The target was 23742_t:CDS:1, a protein from Glomeromycetes fungi, or possibly one domain of it.

Target sequence: MTRYSEDLHHFEHKLKNTFDDFLKKIGLYNSDDENREGNCNEKRIIYFSPRLDFHENDKEYVILTELPGIEKEEIRVELKDDDRVLNISGEIKQDEKLEKGKAHLLERRYGRFHRSIVLSENVNPDGITANFHDGVLKLIILKQEPTKTKKVSIL

The starting point was a 75-residue minibinder with three helices.

Starting sequence: PSEELFRRIAKARNLDPNSDDEDIRLMAEILRRNVRRMERKLSPASLRELEENIDEYAPHFADLVIEQFAAAKRQ

This is the structural model for those sequences.
């Protein structure tokens, strides 16, 4: 199956590039050729991974994400259509007062975040609810029941 | 042989190479190959820093696999 092999090769090739790009952004893969001239002015993107619980039972997935200090309007939650991928993204900015002075201890997480979660094919895309309270994002994602679904929508 | 980085990254998003799901197995295998490539390409200093901070980065590497796999399936 040549088409499948070409798709796999393309997937792997794109992944190599994205791994390299991320390594460059976090400073672990020095891009000192052409990037040296522009690198002095290019932004360094600070990323962090928020703490997250991903739980599943017979009827639903439950996702809890700690995002203290962000407004709910700045959190993006997206379900990509056919891909079963839930994306949670946004940015938590460091307090401006910490830009000056001497830091003795810096343990809080800040920067851009992006979490991707693979869901099963049995997800009900209309059954996603989101609540943000006390710095915790709670997503409830209902599973779809395909084994018994002969229900044609009776609303 | 170094499987530790792969295991930490795969665990971050449940990319189990022994999963019953063929798509998850494929993602895990491609992740494994990319982690091995990364280990060979990074300087020893960069690799050490990655290993020492892998909990910080593992979810993002795993998310990149998932996003690229999803993009590939759309084609």
């Amino acid at each position: 199956m040549t088409r499948y092999s070409e798709d796999l090769h393309h997937f792997e090739h794109k992944l190599k590039n994205t791994f390299d790009d991320f390594l460059k952004k976090i400073g672990l893969y020095n891009s000192d050729d052409e990037n040296r001239e522009g690198n002095c002015n290019e932004k360094r993107i600070i990323y962090f991974s928020p703490r997250l619980d991903f739980h599943e039972n017979d009827k639903e997935y439950v996702i809890l994400t700690e995002l203290p200090g962000i407004e709910k309007e700045e959190i993006r939650v997206e379900l990509k259509d056919d891909d079963r991928v839930l994306n949670i993204s946004g940015e938590i900015k460091q307090d401006e007062k910490l830009e000056k002075g001497k830091a003795h201890l810096l343990e809080r997480r800040y920067g851009r975040f992006h979490r991707s979660i693979v869901l099963s094919e049995n997800v009900n895309p209309d059954g996603i609810t989101a609540n943000f309270h006390d710095g915790v994002l709670k997503l409830i994602i209902l599973k779809q029941e395909p084994t018994k679904t002969k229900k044609v929508s009776i609303l | 042989p170094s499987e530790e980085l792969f295991r930490r990254i795969a665990k971050a998003r449940n990319l189990d190479p022994n999963s019953d799901d063929e798509d998850i197995r494929l993602m895990a295998e491609i992740l494994r190959r990319n982690v091995r490539r990364m280990e060979r390409k990074l300087s020893p200093a960069s690799l050490r820093e990655l290993e020492e901070n892998i909990d910080e980065y593992a979810p993002h590497f795993a998310d990149l696999v998932i996003e690229q796999f999803a993009a590939a399936k759309r084609q």

The site combined a greasy helical face of the target (L8, F11, L15, F19, F22, L23, I26), loops around L28 and S49, and strands carrying V85, R115, S116 and V118. Binder helices 2 and 3 covered most of it. Every structure and binding effect here was computed, and none was measured. Each variant was built on the best design so far, called the template.

## Variant 1

L50->V, F61->G and D63->E were together predicted to weaken binding severely. In the template, L50 touched target L28, F61 lay against target F19, F22 and L23, and D63 hydrogen-bonded to the target S116 backbone. The variant could not be placed reliably. Glycine removes a large ring and favors helices poorly, making it a likely but unproven culprit.

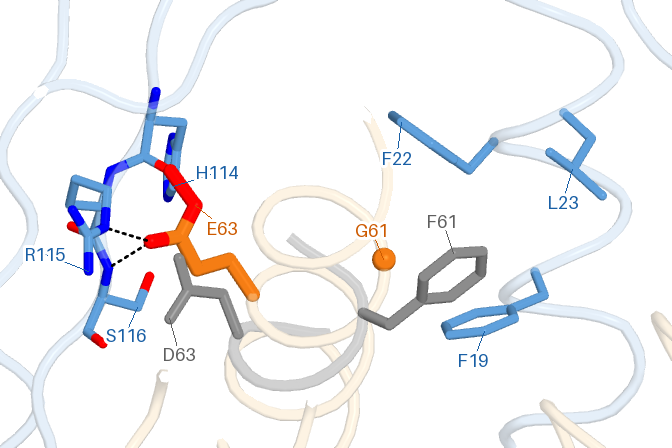
D63->E and F61->G near target F19, F22, L23, R115 and S116, with old side chains gray, new ones orange and target residues blue. Dashes in these pictures mark polar contacts in a single prediction; the text goes by what most predictions agree on, which may be fewer bonds.

## Variant 2

I30->A, H60->I and Q68->E were predicted to be advantageous, and the variant became the template. E68 kept glutamine's contacts with target F11, L15 and T18 and added a hydrogen bond to T18, plausibly because a carboxylate is a good acceptor. A30 retained target F11 but lost L8 and E12, while the nonpolar I60 retained target F22 but lost Y47. No mutation could be credited individually.

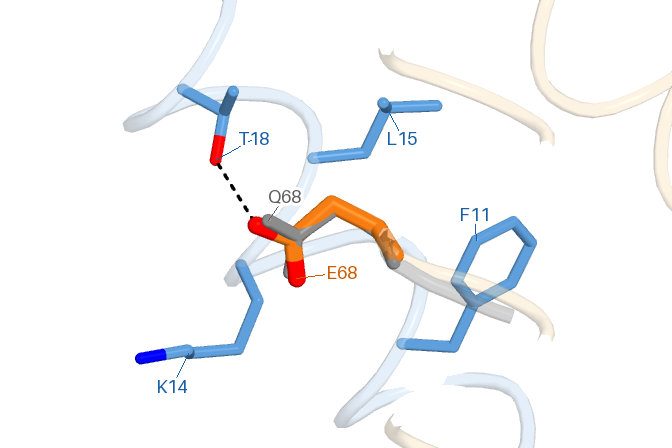
Q68->E beside target F11, K14, L15 and T18.

## Variant 3

L26->M was predicted to leave binding about the same, so it was not kept. In helix 2, leucine touched target L8, and the longer methionine also reached Y4, apparently to little effect.

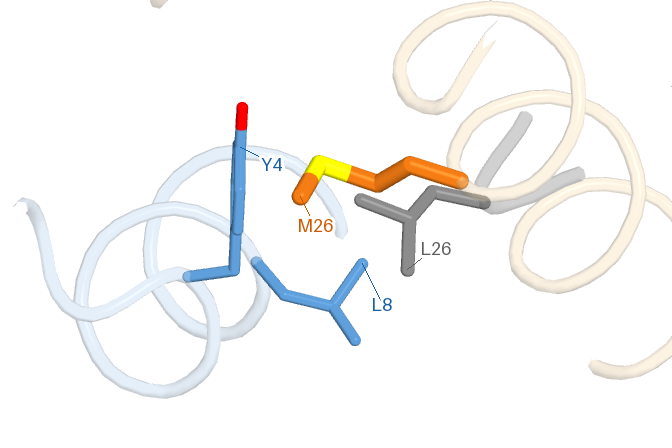
L26->M beside target Y4 and L8.

## Variant 4

The combination R13->L, Y57->P and F69->L was predicted to be very damaging. R13 in helix 1 had been near target R115, Y57 against target F22 and I26, and F69 against target F11. No dependable complex emerged. Proline probably disrupted helix 3, although the loss of the aromatic rings could also have mattered.

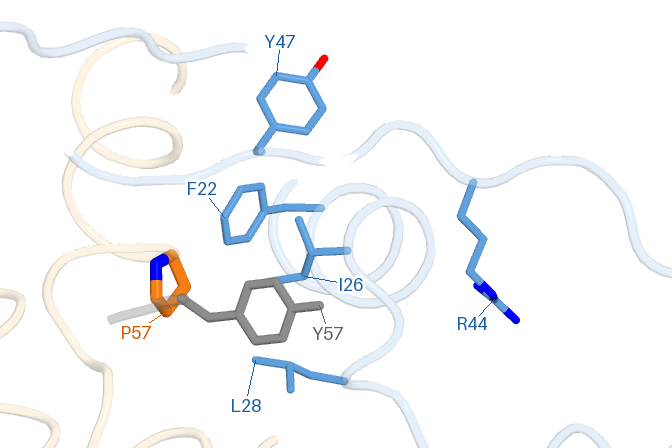
Y57->P near target F22, I26, L28, R44 and Y47.

## Variant 5

S2->A was predicted to be harmless, with no real gain, and the template stayed. Neither residue at this N-terminal loop position contacted the target consistently.

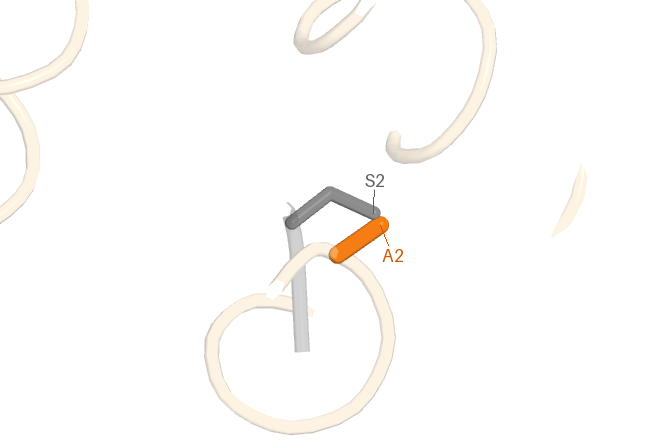
S2->A, with no target residue close enough to show.

## Variant 6

With L42->Y, A70->M and R74->S, predicted binding hardly changed, and the template stayed. Loop residue L42 had touched target Y29, whereas tyrosine also reached L23, L28 and N30 and hydrogen-bonded to D20. M70 spread across target R84, V85 and V118, and S74 turned a marginal contact with target D81 into a hydrogen bond. Losses elsewhere, including binder S46's hydrogen bond to the target L28 backbone, may have offset these gains.

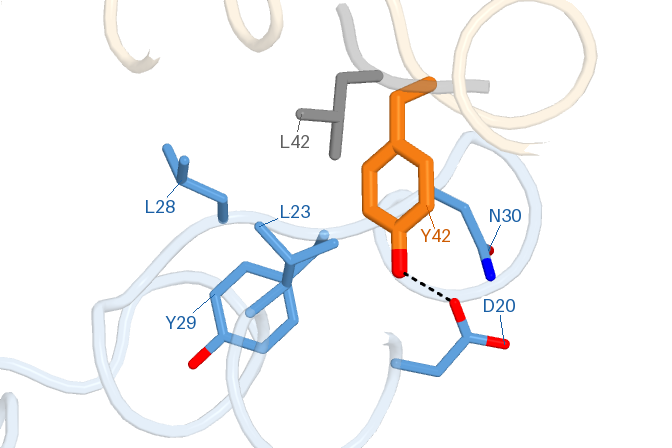
L42->Y among target D20, L23, L28, Y29 and N30.

## Variant 7

M38->I and E56->D were predicted to stabilize the complex, and both were carried forward. I38 in helix 2 touched target F19 and L23, as methionine had. D56 in helix 3 preserved the salt bridge to target R109 and gained contact with F48 and a backbone hydrogen bond to S49. The shorter acid may have let the helix sit closer to this loop, though it was not tested alone. Elsewhere, binder L64 lost touch with target F22.

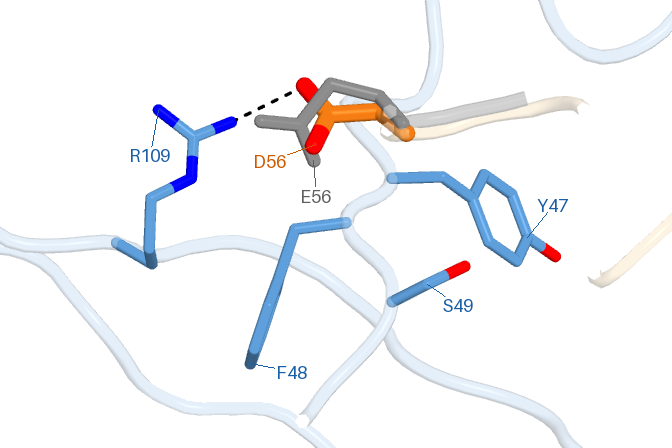
E56->D beside target Y47, F48, S49 and R109.

## Variant 8

L64->M was predicted to strengthen binding and entered the template. Leucine, in the middle of helix 3, touched target T18 and F19. Methionine kept both and recovered F22, suggesting that a longer, flexible nonpolar chain fitted this aromatic patch better.

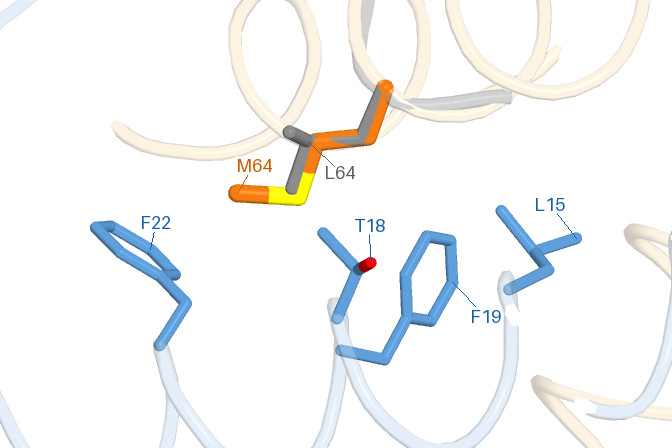
L64->M against target L15, T18, F19 and F22.

## Variant 9

The variant with D55->M, I60->V and E67->D was predicted to bind far worse. M55 lost a faint contact with target S49, while V60 touched target F22 and Y47, as I60 did in this template. E67 had rested against target V85 and hydrogen-bonded to S116, but aspartate, presumably too short, only grazed them. Binder D56 also lost its hold on target F48 and S49, so the damage may have had several sources.

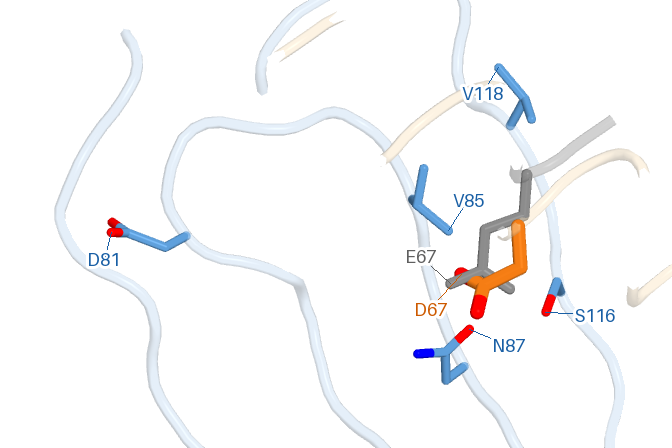
E67->D near target D81, V85, N87, S116 and V118.

## Variant 10

L26->M, E49->A and F61->M were predicted to be harmful. M26 touched target L8 like leucine. A49 gave up a salt bridge with target R44 and most of its contact with L28, and M61 kept target F19 and F22 but missed L23. Since L26->M alone had been neutral earlier, the helix 3 mutations were the likelier causes.

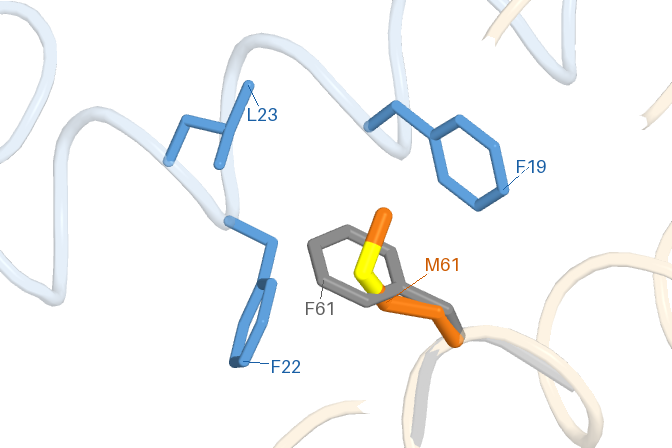
F61->M beside target F19, F22 and L23.

## Variant 11

R13->E was predicted to destabilize the complex greatly. It replaced a like-charge pairing with target R115 by a salt bridge and added a hydrogen bond to the S116 backbone, which looked favorable locally. However, binder D63 lost its own bridge to R115, binder D56 its hydrogen bond to target S49, and binder E67 its contact with target V85. The new acid may have competed for R115 and pulled the binder into a poorer position.

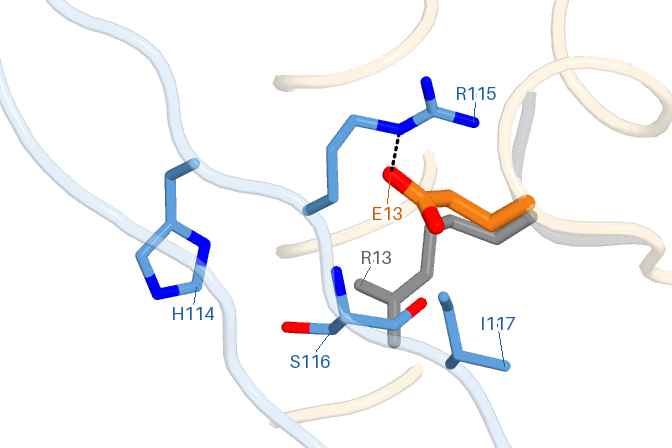
R13->E near target H114, R115, S116 and I117, with the old binder overlaid on the new pose.

## Variant 12

Together, I60->Q and E68->D were predicted to weaken binding sharply. The polar Q60 kept target F22 but lost Y47. D68 retained glutamate's contacts, including the hydrogen bond to target T18, and added a salt bridge to K14. These local changes explained the outcome poorly. As in variants 9 and 11, binder D56 lost its hydrogen bond to target S49, which may signal a displaced helix 3.

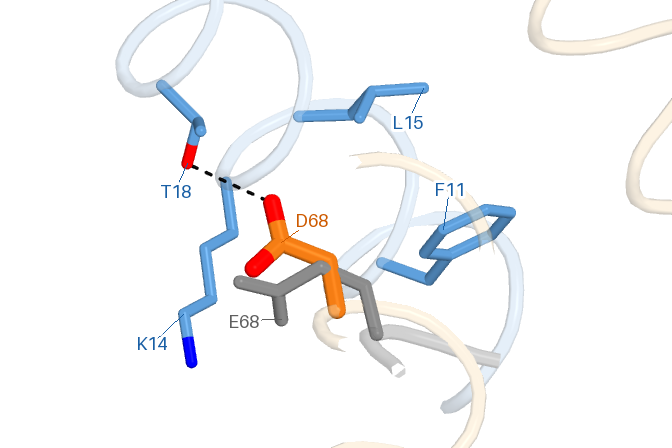
E68->D beside target F11, K14, L15 and T18.

## Variant 13

A71->R was predicted to be tolerated without benefit, and was not kept. Alanine had no lasting target contact, whereas arginine formed a salt bridge with target D81, as did binder R74. Such pairs at the rim may gain little because water competes for the charges.

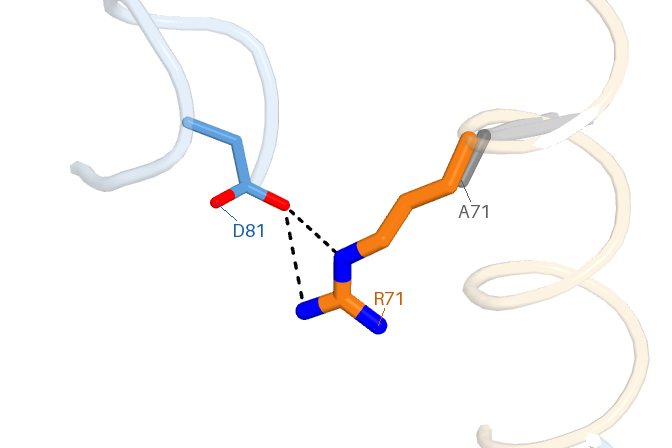
A71->R near target D81.

## Variant 14

Predicted binding became worse with L31->V and F69->K. In helix 2, the smaller V31 traded target F19 for F11. In helix 3, lysine only brushed target F11, which phenylalanine had leaned against. Either change could have thinned the cover over the hydrophobic face.

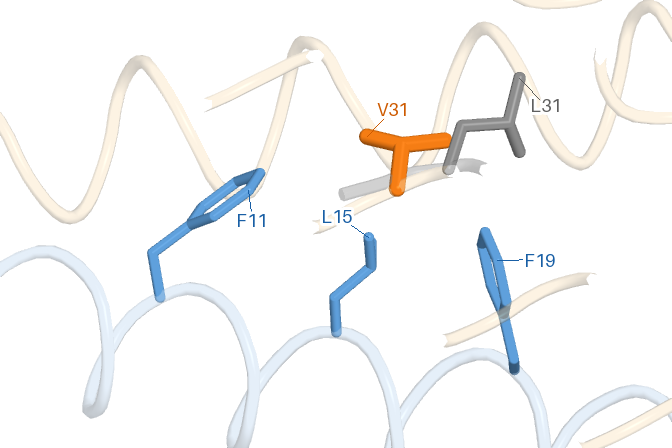
L31->V near target F11, L15 and F19.

## Variant 15

L26->M, K41->E and E67->V were predicted to be helpful, giving a new template. M26 still touched target L8. E41, in helix 2, kept lysine's hydrogen bond to target Y29, though it brought a like charge near D20. V67 gave up the hydrogen bond to target S116 but removed an acid from beside D81 and nestled against V85 and V118. That nonpolar match was the most plausible source of the gain, although no variant isolated it.

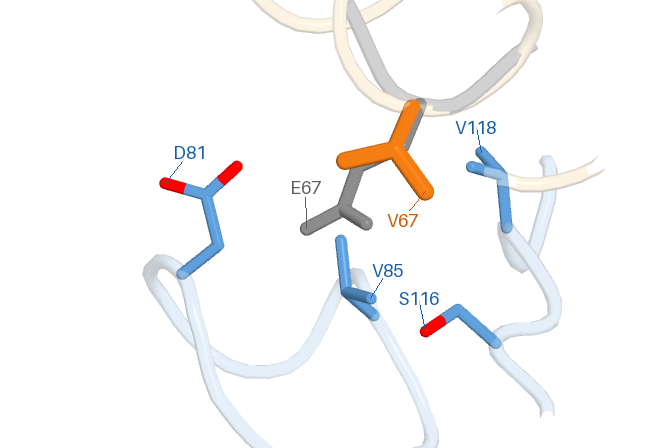
E67->V among target D81, V85, S116 and V118.

## Variant 16

R37->E with D56->N was predicted to bind about equally well, so the template stayed. E37 lost the salt bridge to target D20 but ended a like-charge pairing with K16, which now bridged to binder E41. N56 preserved the contacts with target F48 and S49 and hydrogen-bonded to R109, suggesting that length mattered more than charge here.

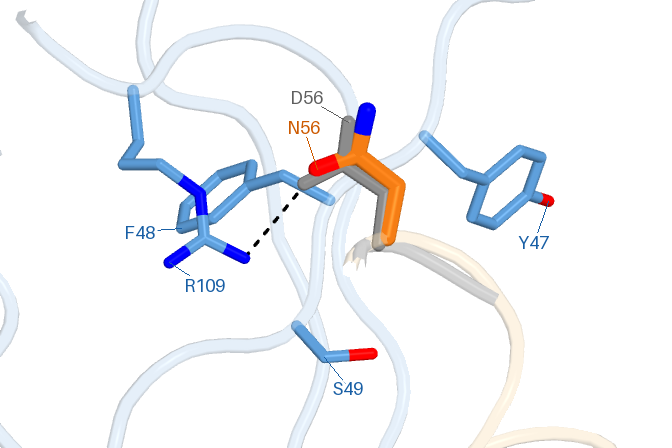
D56->N beside target Y47, F48, S49 and R109.

## Variant 17

M26->I, I38->W and L50->I were predicted to be neutral overall and were not adopted. I26 exchanged target L8 for Y4 and F11, W38 still met target F19 and L23, and I50 still met target L28. These positions seemed to accept several nonpolar shapes.

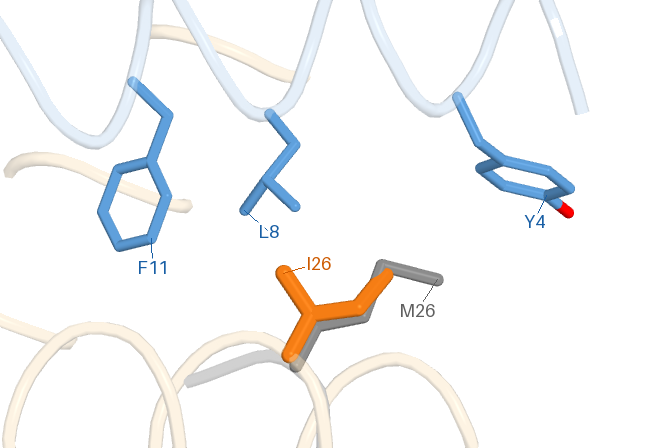
M26->I near target Y4, L8 and F11.

## Variant 18

F61->W made no appreciable difference to predicted binding, leaving the template unchanged. Tryptophan covered target F19, F22 and L23 just as phenylalanine did, so either aromatic ring appeared sufficient.

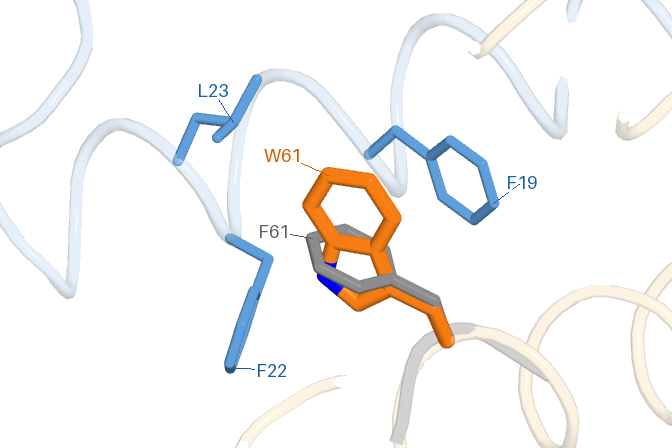
F61->W against target F19, F22 and L23.

## What the target wants

The best design was variant 15, predicted to bind far better than the start. It carried L26->M, I30->A, M38->I, K41->E, E56->D, H60->I, L64->M, E67->V and Q68->E.

Final sequence: PSEELFRRIAKARNLDPNSDDEDIRMMAEALRRNVRRIERELSPASLRELEENIDDYAPIFADMVIVEFAAAKRQ

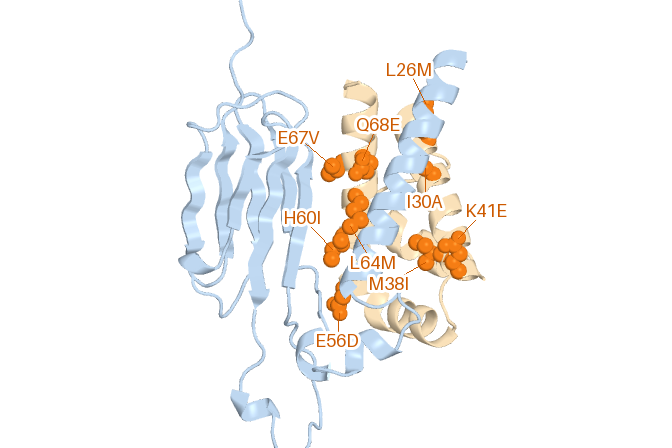
The final complex, with the target pale blue, the binder pale orange and side chains that differ from the start as orange spheres.

The predictions favored broad nonpolar cover of the target's helical face. That meant an aromatic at binder position 61 and methionine at 64 over target F19 and F22, supported by binder L31, I38, Y57, I60 and V65, with F69 against target F11. Of the favorable mutations, only L64->M was isolated.

Around that core, the favored designs had a small hydrophobe at binder 67 facing target V85 and V118, and glutamate at 68 bonding to target T18. They also had aspartate or asparagine at 56 beside target S49 and R109, and binder D63 paired with target R115.

The predictions argued against an acid at binder 13 and, less directly, against glycine or proline within helix 3 and the loss of aromatics from the core. Extra contacts at the rim brought no clear predicted gain, and a new salt bridge could accompany a much poorer prediction when established contacts were lost.